# Designing a minibinder against dihydroneopterin aldolase

The target is dihydroneopterin aldolase from unclassified Alphaproteobacteria.

Target sequence: MIERHPEPPAQAGYTVTVRGLVLMCSIGIRRREREQKQRVRVSVDLVAAPAAAFPGDDRRRVINYEKVVAAIREIARAGHIDLCEGFAERVCAACLADPRVERVRVWVEKLDVFADAEGVGAMLERTRPASAVGDRAP

Starting binder sequence: GRSPVEDRVDDQVQEAAERVGPALAEELLKKLVQAQRGGLPPEELLRLVERAQAEAGPEDPERRARLLLEAIDRAMREHAAQ

Predicted starting complex, target first:
Amino acid sequence: MIERHPEPPAQAGYTVTVRGLVLMCSIGIRRREREQKQRVRVSVDLVAAPAAAFPGDDRRRVINYEKVVAAIREIARAGHIDLCEGFAERVCAACLADPRVERVRVWVEKLDVFADAEGVGAMLERTRPASAVGDRAP
Amino acid sequence: GRSPVEDRVDDQVQEAAERVGPALAEELLKKLVQAQRGGLPPEELLRLVERAQAEAGPEDPERRARLLLEAIDRAMREHAAQ
Repeated sequence: MIERHPEPPAQAGYTVTVRGLVLMCSIGIRRREREQKQRVRVSVDLVAAPAAAFPGDDRRRVINYEKVVAAIREIARAGHIDLCEGFAERVCAACLADPRVERVRVWVEKLDVFADAEGVGAMLERTRPASAVGDRAP
Repeated sequence: GRSPVEDRVDDQVQEAAERVGPALAEELLKKLVQAQRGGLPPEELLRLVERAQAEAGPEDPERRARLLLEAIDRAMREHAAQ
């Protein structure tokens, strides 16, 4: 019996990034934070399944980082957010709405909290639930 | 709560920051937060935004952002001197 040896899973997905997007956001639980917007820095790494035509191909636009940036801006504009984790969770959810996205990591930092710190915030990572695998777009 | 003028200022400065490179965008947004915390009135900030847009015109977003940054900085210094 020739054993069907599994090849290692293709771990060579690719990462699409948004690095260091800074925007005005109504965020935080302090009184001043509810009354005034502050600078928030958002970074995103999306890990996508390898595409057959990925390297050097028009297919690069299939994971559209412009849509990721637009989603971040819309979340910031939609109203007050209490926690950086809440912002990051909404960004993760928006990214995972595209079935090609397998994992997303989001950093959200408030930049105006301490004069002597570059920023304070949270990082969240979310992975596509196993039950959602069957819902991948054709 | 926030006034509509405050929201308009935040939106228009954010739009200006979106059309330039990250270093200038960060400087502009930082200056805005500093000015607001320093008590610069939102109506004055809105006038500065409108003047910068009018002076730069629609075709030069970097010039608009630099004019706005300089105007806010000047207004902050004048406000603090009172």

All structures and binding effects described here are predicted by computation rather than measured in a lab.

## Trial 1: V33W

With V33W, predicted affinity falls sharply. Val33, in the binder's second helix, rests against the target's Met24, Gln38 and Asp112. The tryptophan version has no reliable bound structure to inspect, but such a large ring probably cannot fit where valine sits. The starting design remains the current lead.

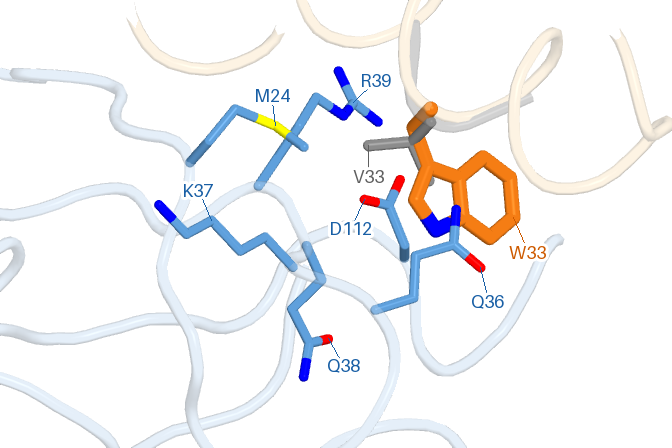
V33W near target Met24, Gln38 and Asp112, with the old side chain in gray, the new one in orange and target residues in blue. Throughout, dashed lines are the polar contacts of just the one model drawn; only those that persist from model to model count as bonds in the text.

## Trial 2: V33F

V33F lowers predicted affinity. Phenylalanine still touches target Gln38 and Asp112, and adds packing and a backbone hydrogen bond with target Gln36, but it leaves Met24. Nearby, binder Gln36 and Arg37 lose their hydrogen bonds to the target. Both aromatic results suggest that this spot suits a compact side chain, and Val33 stays.

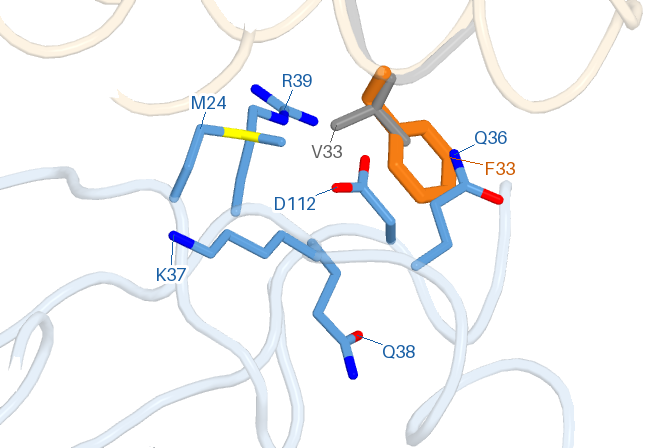
V33F with target Met24, Gln36, Gln38 and Asp112.

## Trial 3: Q36Y

Predicted affinity is lower with Q36Y. The binder's Gln36, in the second helix, makes a backbone hydrogen bond with the target's loop residue of the same name and number. Tyrosine only leans against that residue, which seems a poor exchange for the polar link. The substitution is dropped.

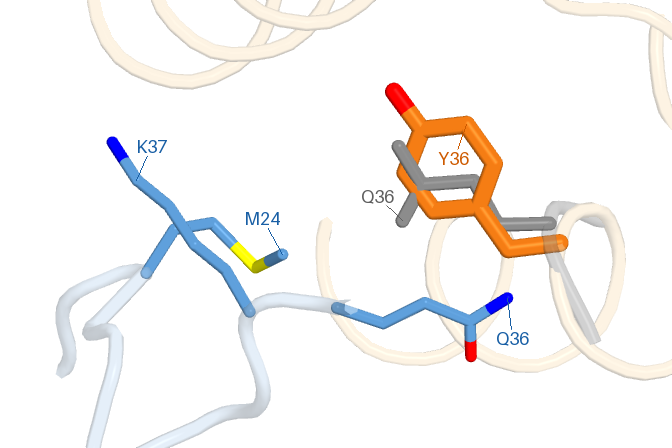
Q36Y with target Met24, Gln36 and Lys37.

## Trial 4: E6Q

E6Q raises predicted affinity. Glu6, in the binder's first helix, has no lasting contact with the target, whereas glutamine hydrogen-bonds to the backbone of target Glu35. The amide can donate a hydrogen bond, which a carboxylate cannot, and the swap also removes a negative charge near an acidic residue. Either could help. This design becomes the current lead.

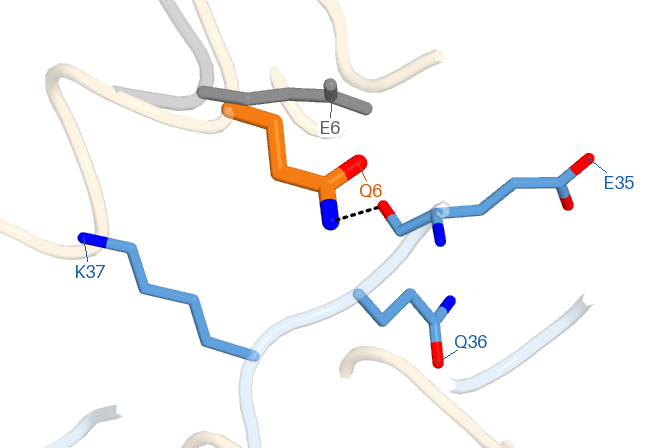
E6Q with target Glu35, Gln36 and Lys37.

## Trial 5: Q6S

Q6S leaves predicted affinity about the same. The short serine loses the bond to target Glu35 and finds no steady replacement. That makes the previous result easier to read: removing glutamate's charge may matter more than gaining the hydrogen bond. The current lead keeps Gln6.

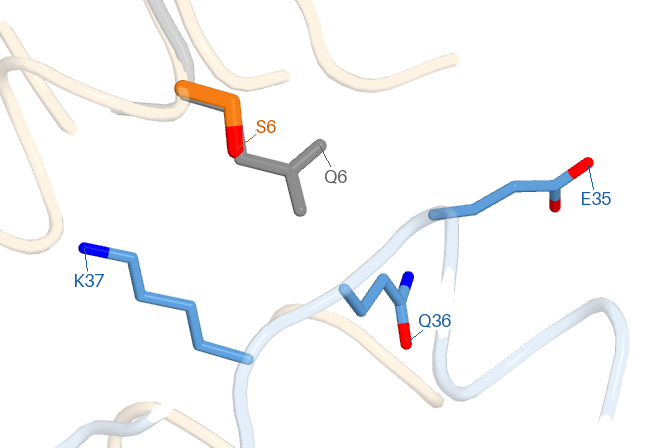
Q6S with target Glu35, Gln36 and Lys37.

## Trial 6: Q6N and D10Q

Together, Q6N and D10Q make predicted affinity fall steeply. In the current lead, Gln6 bonds to the backbone of target Glu35, and Asp10, a helical turn away, lies against target Lys37. The variant cannot be placed on the target with confidence, so its contacts offer no explanation and neither substitution can be singled out. Both are discarded.

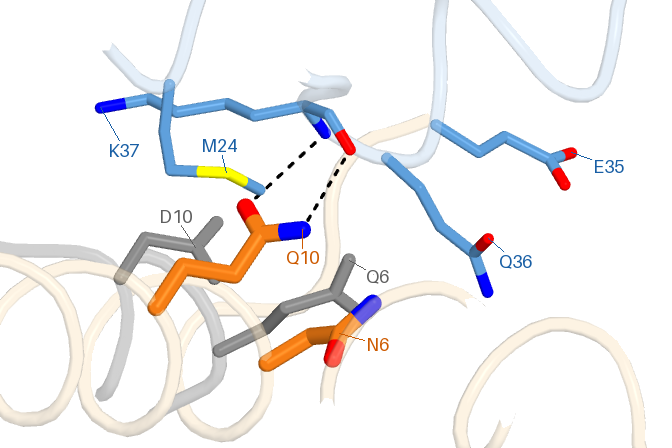
Q6N and D10Q with target Met24, Glu35, Gln36 and Lys37.

## Trial 7: D10Y

Predicted affinity rises with D10Y. Where aspartate only touches target Lys37, tyrosine spreads across Met24, Gln36 and Lys37 and hydrogen-bonds to the Lys37 backbone. The binder's Gln36 also gains packing on target Gln36 and a bond to that same backbone.

There are costs: the salt bridges from binder Asp11 to target Lys37 and from binder Glu26 to target Arg39 disappear. However, binder Lys30 also stops holding its positive charge close to Arg39. A broad ring with a polar tip plausibly suits this mix of greasy side chain and exposed backbone. Tyr10 joins the current lead.

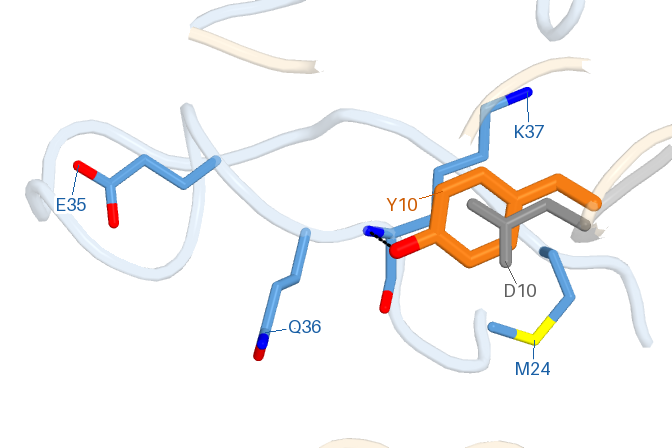
D10Y with target Met24, Gln36 and Lys37.

## Trial 8: D7E and E26N

The pairing of D7E and E26N gives higher predicted affinity. In the first helix, Asp7 only grazes target Lys37, while the longer glutamate forms a salt bridge with it. In the second helix, Glu26 is by now hardly in contact with target Arg39, and asparagine hydrogen-bonds to it.

Binder Arg2 also picks up a bond to the backbone of target Arg34, although Tyr10 slips off target Gln36 and Lys30 again approaches Arg39. Either substitution could account for the gain, and both are carried forward.

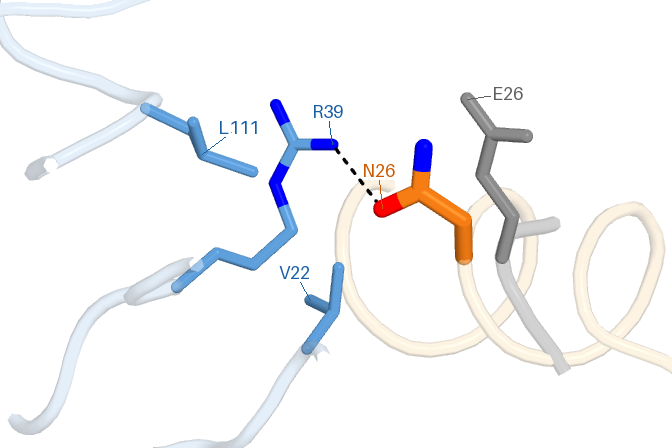
E26N with target Val22, Arg39 and Leu111.

## Trial 9: R37F

With R37F, predicted affinity falls. Binder Arg37, in the second helix, sits close to the similarly charged target Arg32, but it also packs against Asp112 and hydrogen-bonds to its backbone. Phenylalanine removes the charge and keeps only the packing on Arg32. The link to Asp112 appears to be worth more than any repulsion costs, so Arg37 stays.

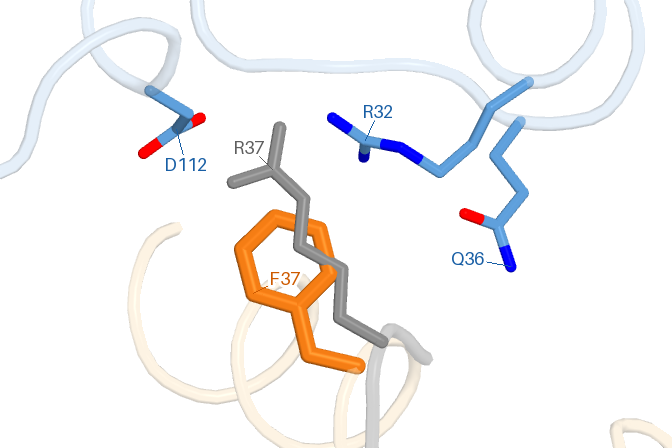
R37F with target Arg32, Gln36 and Asp112.

## Trial 10: Q14W

Q14W brings predicted affinity down. Gln14, in the first helix, lies against target Leu23 and hydrogen-bonds to the backbone of Met24, in a strand. Tryptophan loses that bond and merely brushes Val22, Leu23 and Arg73. Binder Glu18 also loses its packing and salt bridge with target Arg73, and binder Leu29 leaves Val22, as though the ring unsettles the surrounding patch. The current lead is unchanged.

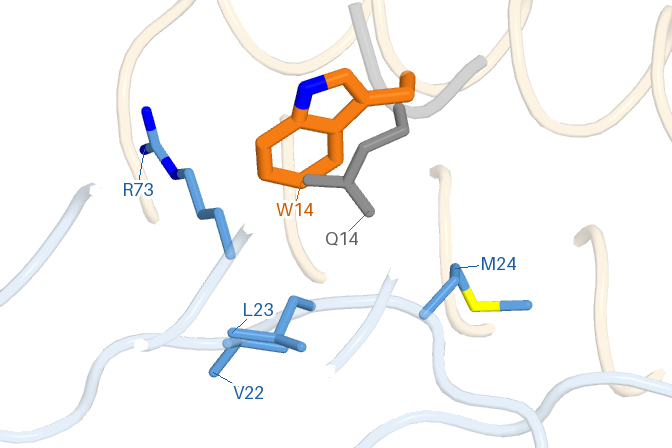
Q14W with target Val22, Leu23, Met24 and Arg73.

## Trial 11: Y10K

Predicted affinity is much lower with Y10K. The substitution removes the tyrosine that covers target Met24 and Lys37 and bonds to the latter's backbone, and no dependable binding arrangement emerges. Losing the ring while placing a positive charge beside Lys37 is a likely cause. Tyr10 is retained.

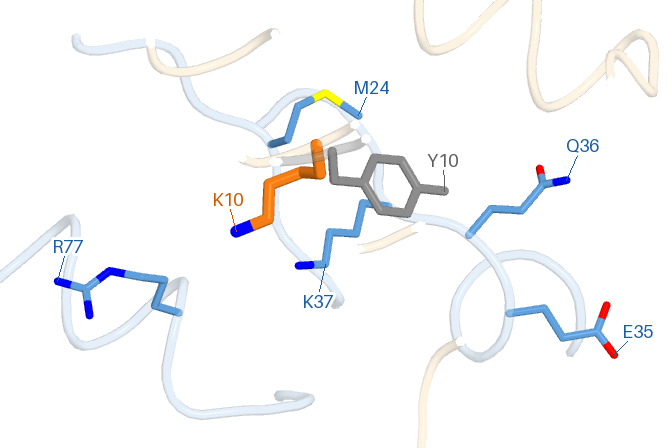
Y10K with target Met24, Gln36 and Lys37.

## Trial 12: R2K

R2K makes little difference to predicted affinity. Arg2, in the binder's N-terminal loop, hydrogen-bonds to target Ser26 and the Arg34 backbone and rests on Glu35 and Lys37. Lysine preserves all of this without bringing its charge as close to Lys37. The two long, basic side chains seem interchangeable here, and the current lead keeps arginine.

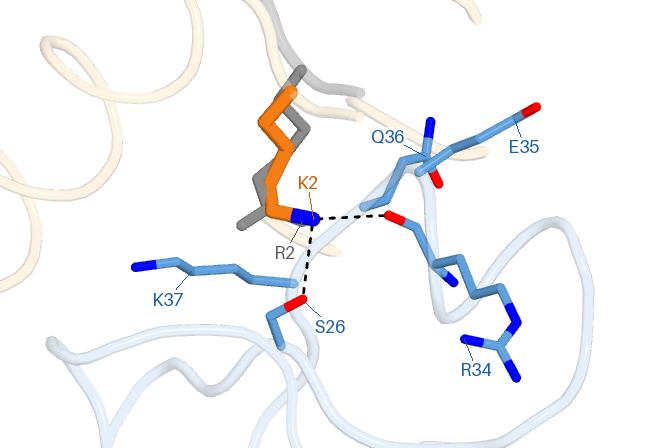
R2K with target Ser26, Arg34, Glu35 and Lys37.

## Trial 13: Q14F

Q14F causes a large fall in predicted affinity. Phenylalanine maintains the contact with target Leu23 but has no side-chain donor or acceptor for the Met24 backbone. Both aromatics tried here lose that bond, which suggests it matters, though the contacts don't explain why phenylalanine costs more than tryptophan. Gln14 stays.

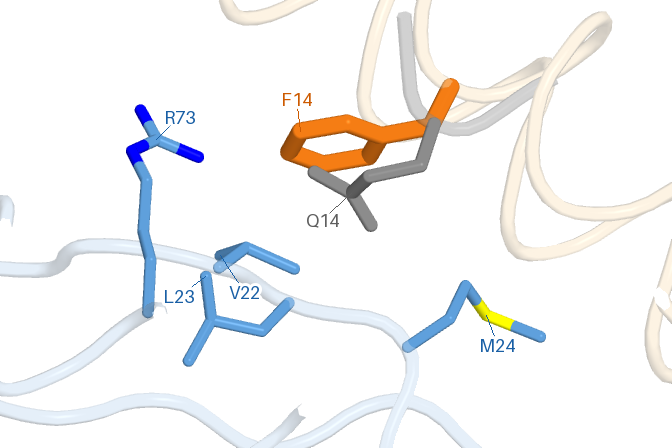
Q14F with target Val22, Leu23 and Met24.

## Trial 14: R2Q

Predicted affinity holds roughly steady with R2Q. Glutamine still bonds to target Ser26 and packs on Glu35 and Lys37. It gives up the bond to the Arg34 backbone but also removes a positive charge near Lys37. These effects may cancel, or both may be minor. Either way, position 2 does not seem to need a charge, and the current lead is kept.

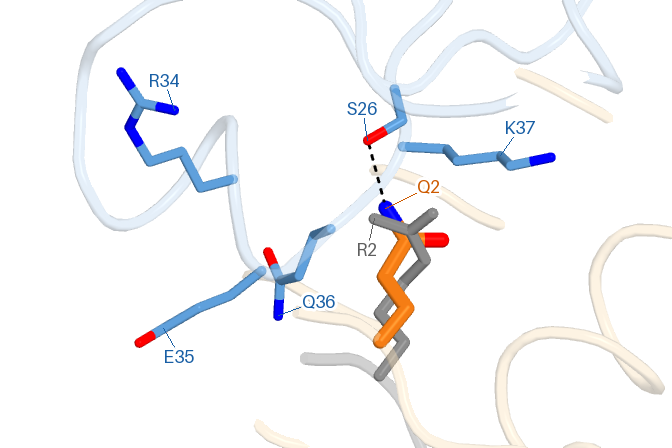
R2Q with target Ser26, Arg34, Glu35 and Lys37.

## Trial 15: Y10F

With Y10F, predicted affinity drops sharply. Only a hydroxyl is removed, yet phenylalanine loses both the hydrogen bond to the target's Lys37 backbone and the packing on Met24, keeping just its contact with Lys37. The hydroxyl probably anchors the ring where it can also reach Met24, so being aromatic is not enough. The substitution is not kept.

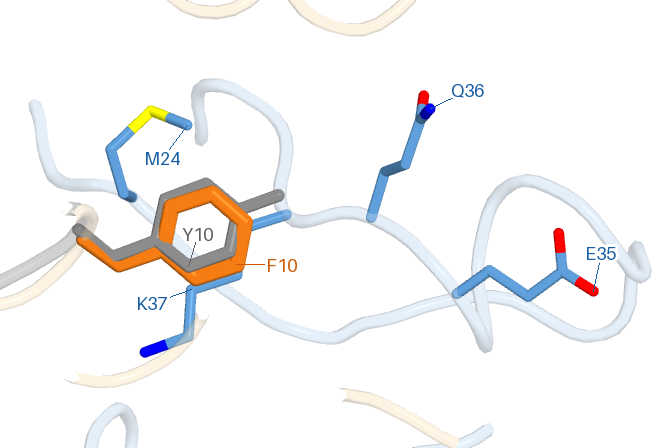
Y10F with target Met24, Gln36 and Lys37.

## Trial 16: Q6N and L29Y

Combining Q6N with L29Y results in lower predicted affinity. Asn6 does not maintain glutamine's bond to target Glu35. In the second helix, Tyr29 touches the same target residues as leucine: Val22, Leu23, Met24 and Arg39. Elsewhere, binder Gln14 loses its bond to the Met24 backbone, and Arg2 loses its hold on Arg34 and Lys37.

Since serine is tolerated at position 6, the bulkier residue at 29 is a reasonable suspect, but neither substitution is tested alone. Neither is adopted.

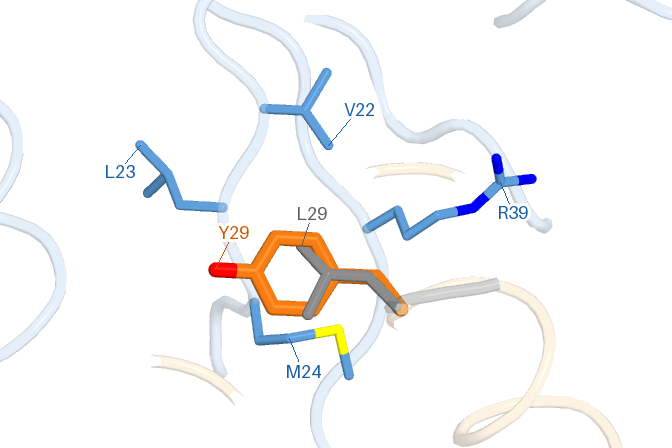
L29Y with target Val22, Leu23, Met24 and Arg39.

## Trial 17: N26Y

N26Y leaves predicted affinity far lower. Tyrosine hydrogen-bonds to target Arg39 just as asparagine does, and binder Lys30 no longer has its charge close to that arginine. These contacts do not account for the loss. The ring may be awkward to accommodate, but that is a guess. Asn26 remains.

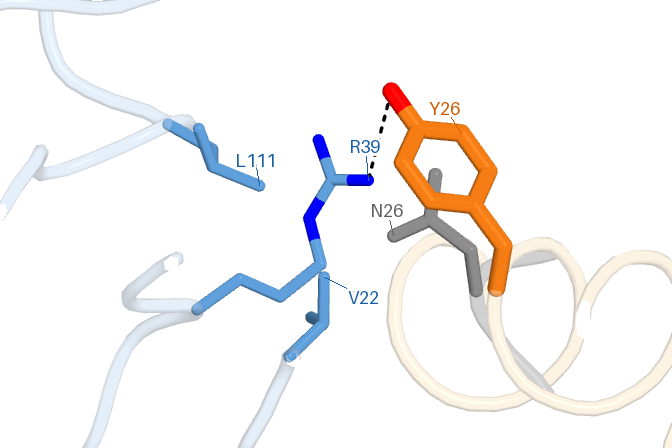
N26Y with target Val22, Arg39 and Leu111.

## Trial 18: E18L and R37V

Predicted affinity falls a long way when E18L and R37V are made together. Leucine cannot form the salt bridge that Glu18, in the first helix, makes with target Arg73, and valine's side chain cannot supply Arg37's bond to the target's Asp112 backbone. No trustworthy complex is obtained. Losing polar anchors on both helices is a plausible cause, though their separate shares are unknown. Both substitutions are rejected.

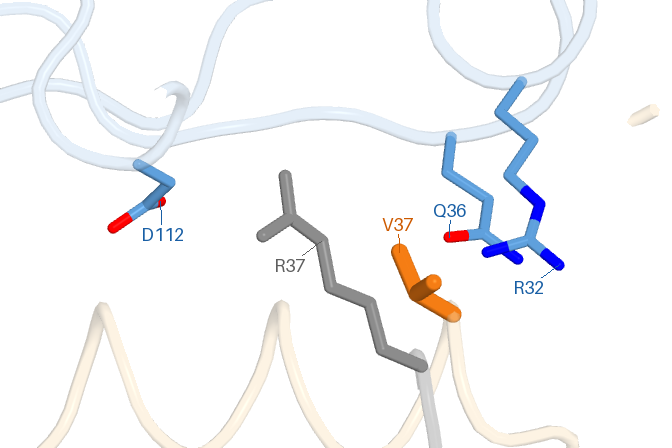
R37V with target Arg32, Gln36 and Asp112.

## The best design and what the target favors

The best design is the one from trial 8, carrying E6Q, D7E, D10Y and E26N. Its predicted affinity is much higher than the starting binder's, and its interface is modelled with confidence.

Final binder sequence: GRSPVQERVYDQVQEAAERVGPALANELLKKLVQAQRGGLPPEELLRLVERAQAEAGPEDPERRARLLLEAIDRAMREHAAQ

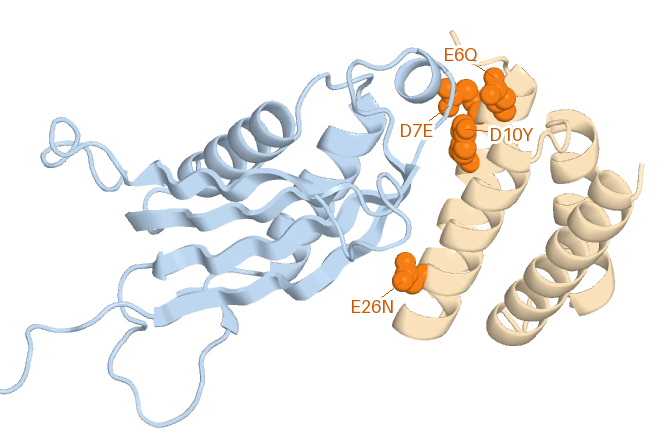
The final complex, with the target in pale blue, the binder in pale orange and side chains that differ from the start as orange spheres.

The predictions favor a binder that surrounds target Met24 with well-fitted side chains and hydrogen-bonds to exposed target backbone. The clearest preferences are for Tyr10, with both ring and hydroxyl, at target Met24 and Lys37, and for Gln14, whose amide reaches the Met24 backbone. Compact, hydrophobic Val33 packs on Met24, as does Leu29, although the evidence for leucine comes only from a paired change. Binder Gln36 and Arg37 are best left polar, in contact with the target's Gln36–Lys37 loop and Asp112 respectively.

The target's basic residues are met by binder Glu7 at Lys37, Glu18 at Arg73 and the small, polar Asn26 at Arg39, though the individual benefit of the two glutamates is untested. Position 6 does better with neutral glutamine or serine than with glutamate, and position 2 accepts arginine, lysine or glutamine.

The predictions argue against lysine or phenylalanine at binder position 10, and against the aromatic rings tried at 14, 26, 33, 36 and 37. On this surface, extra bulk tends to lower predicted affinity, especially when it costs a hydrogen bond to the target's backbone.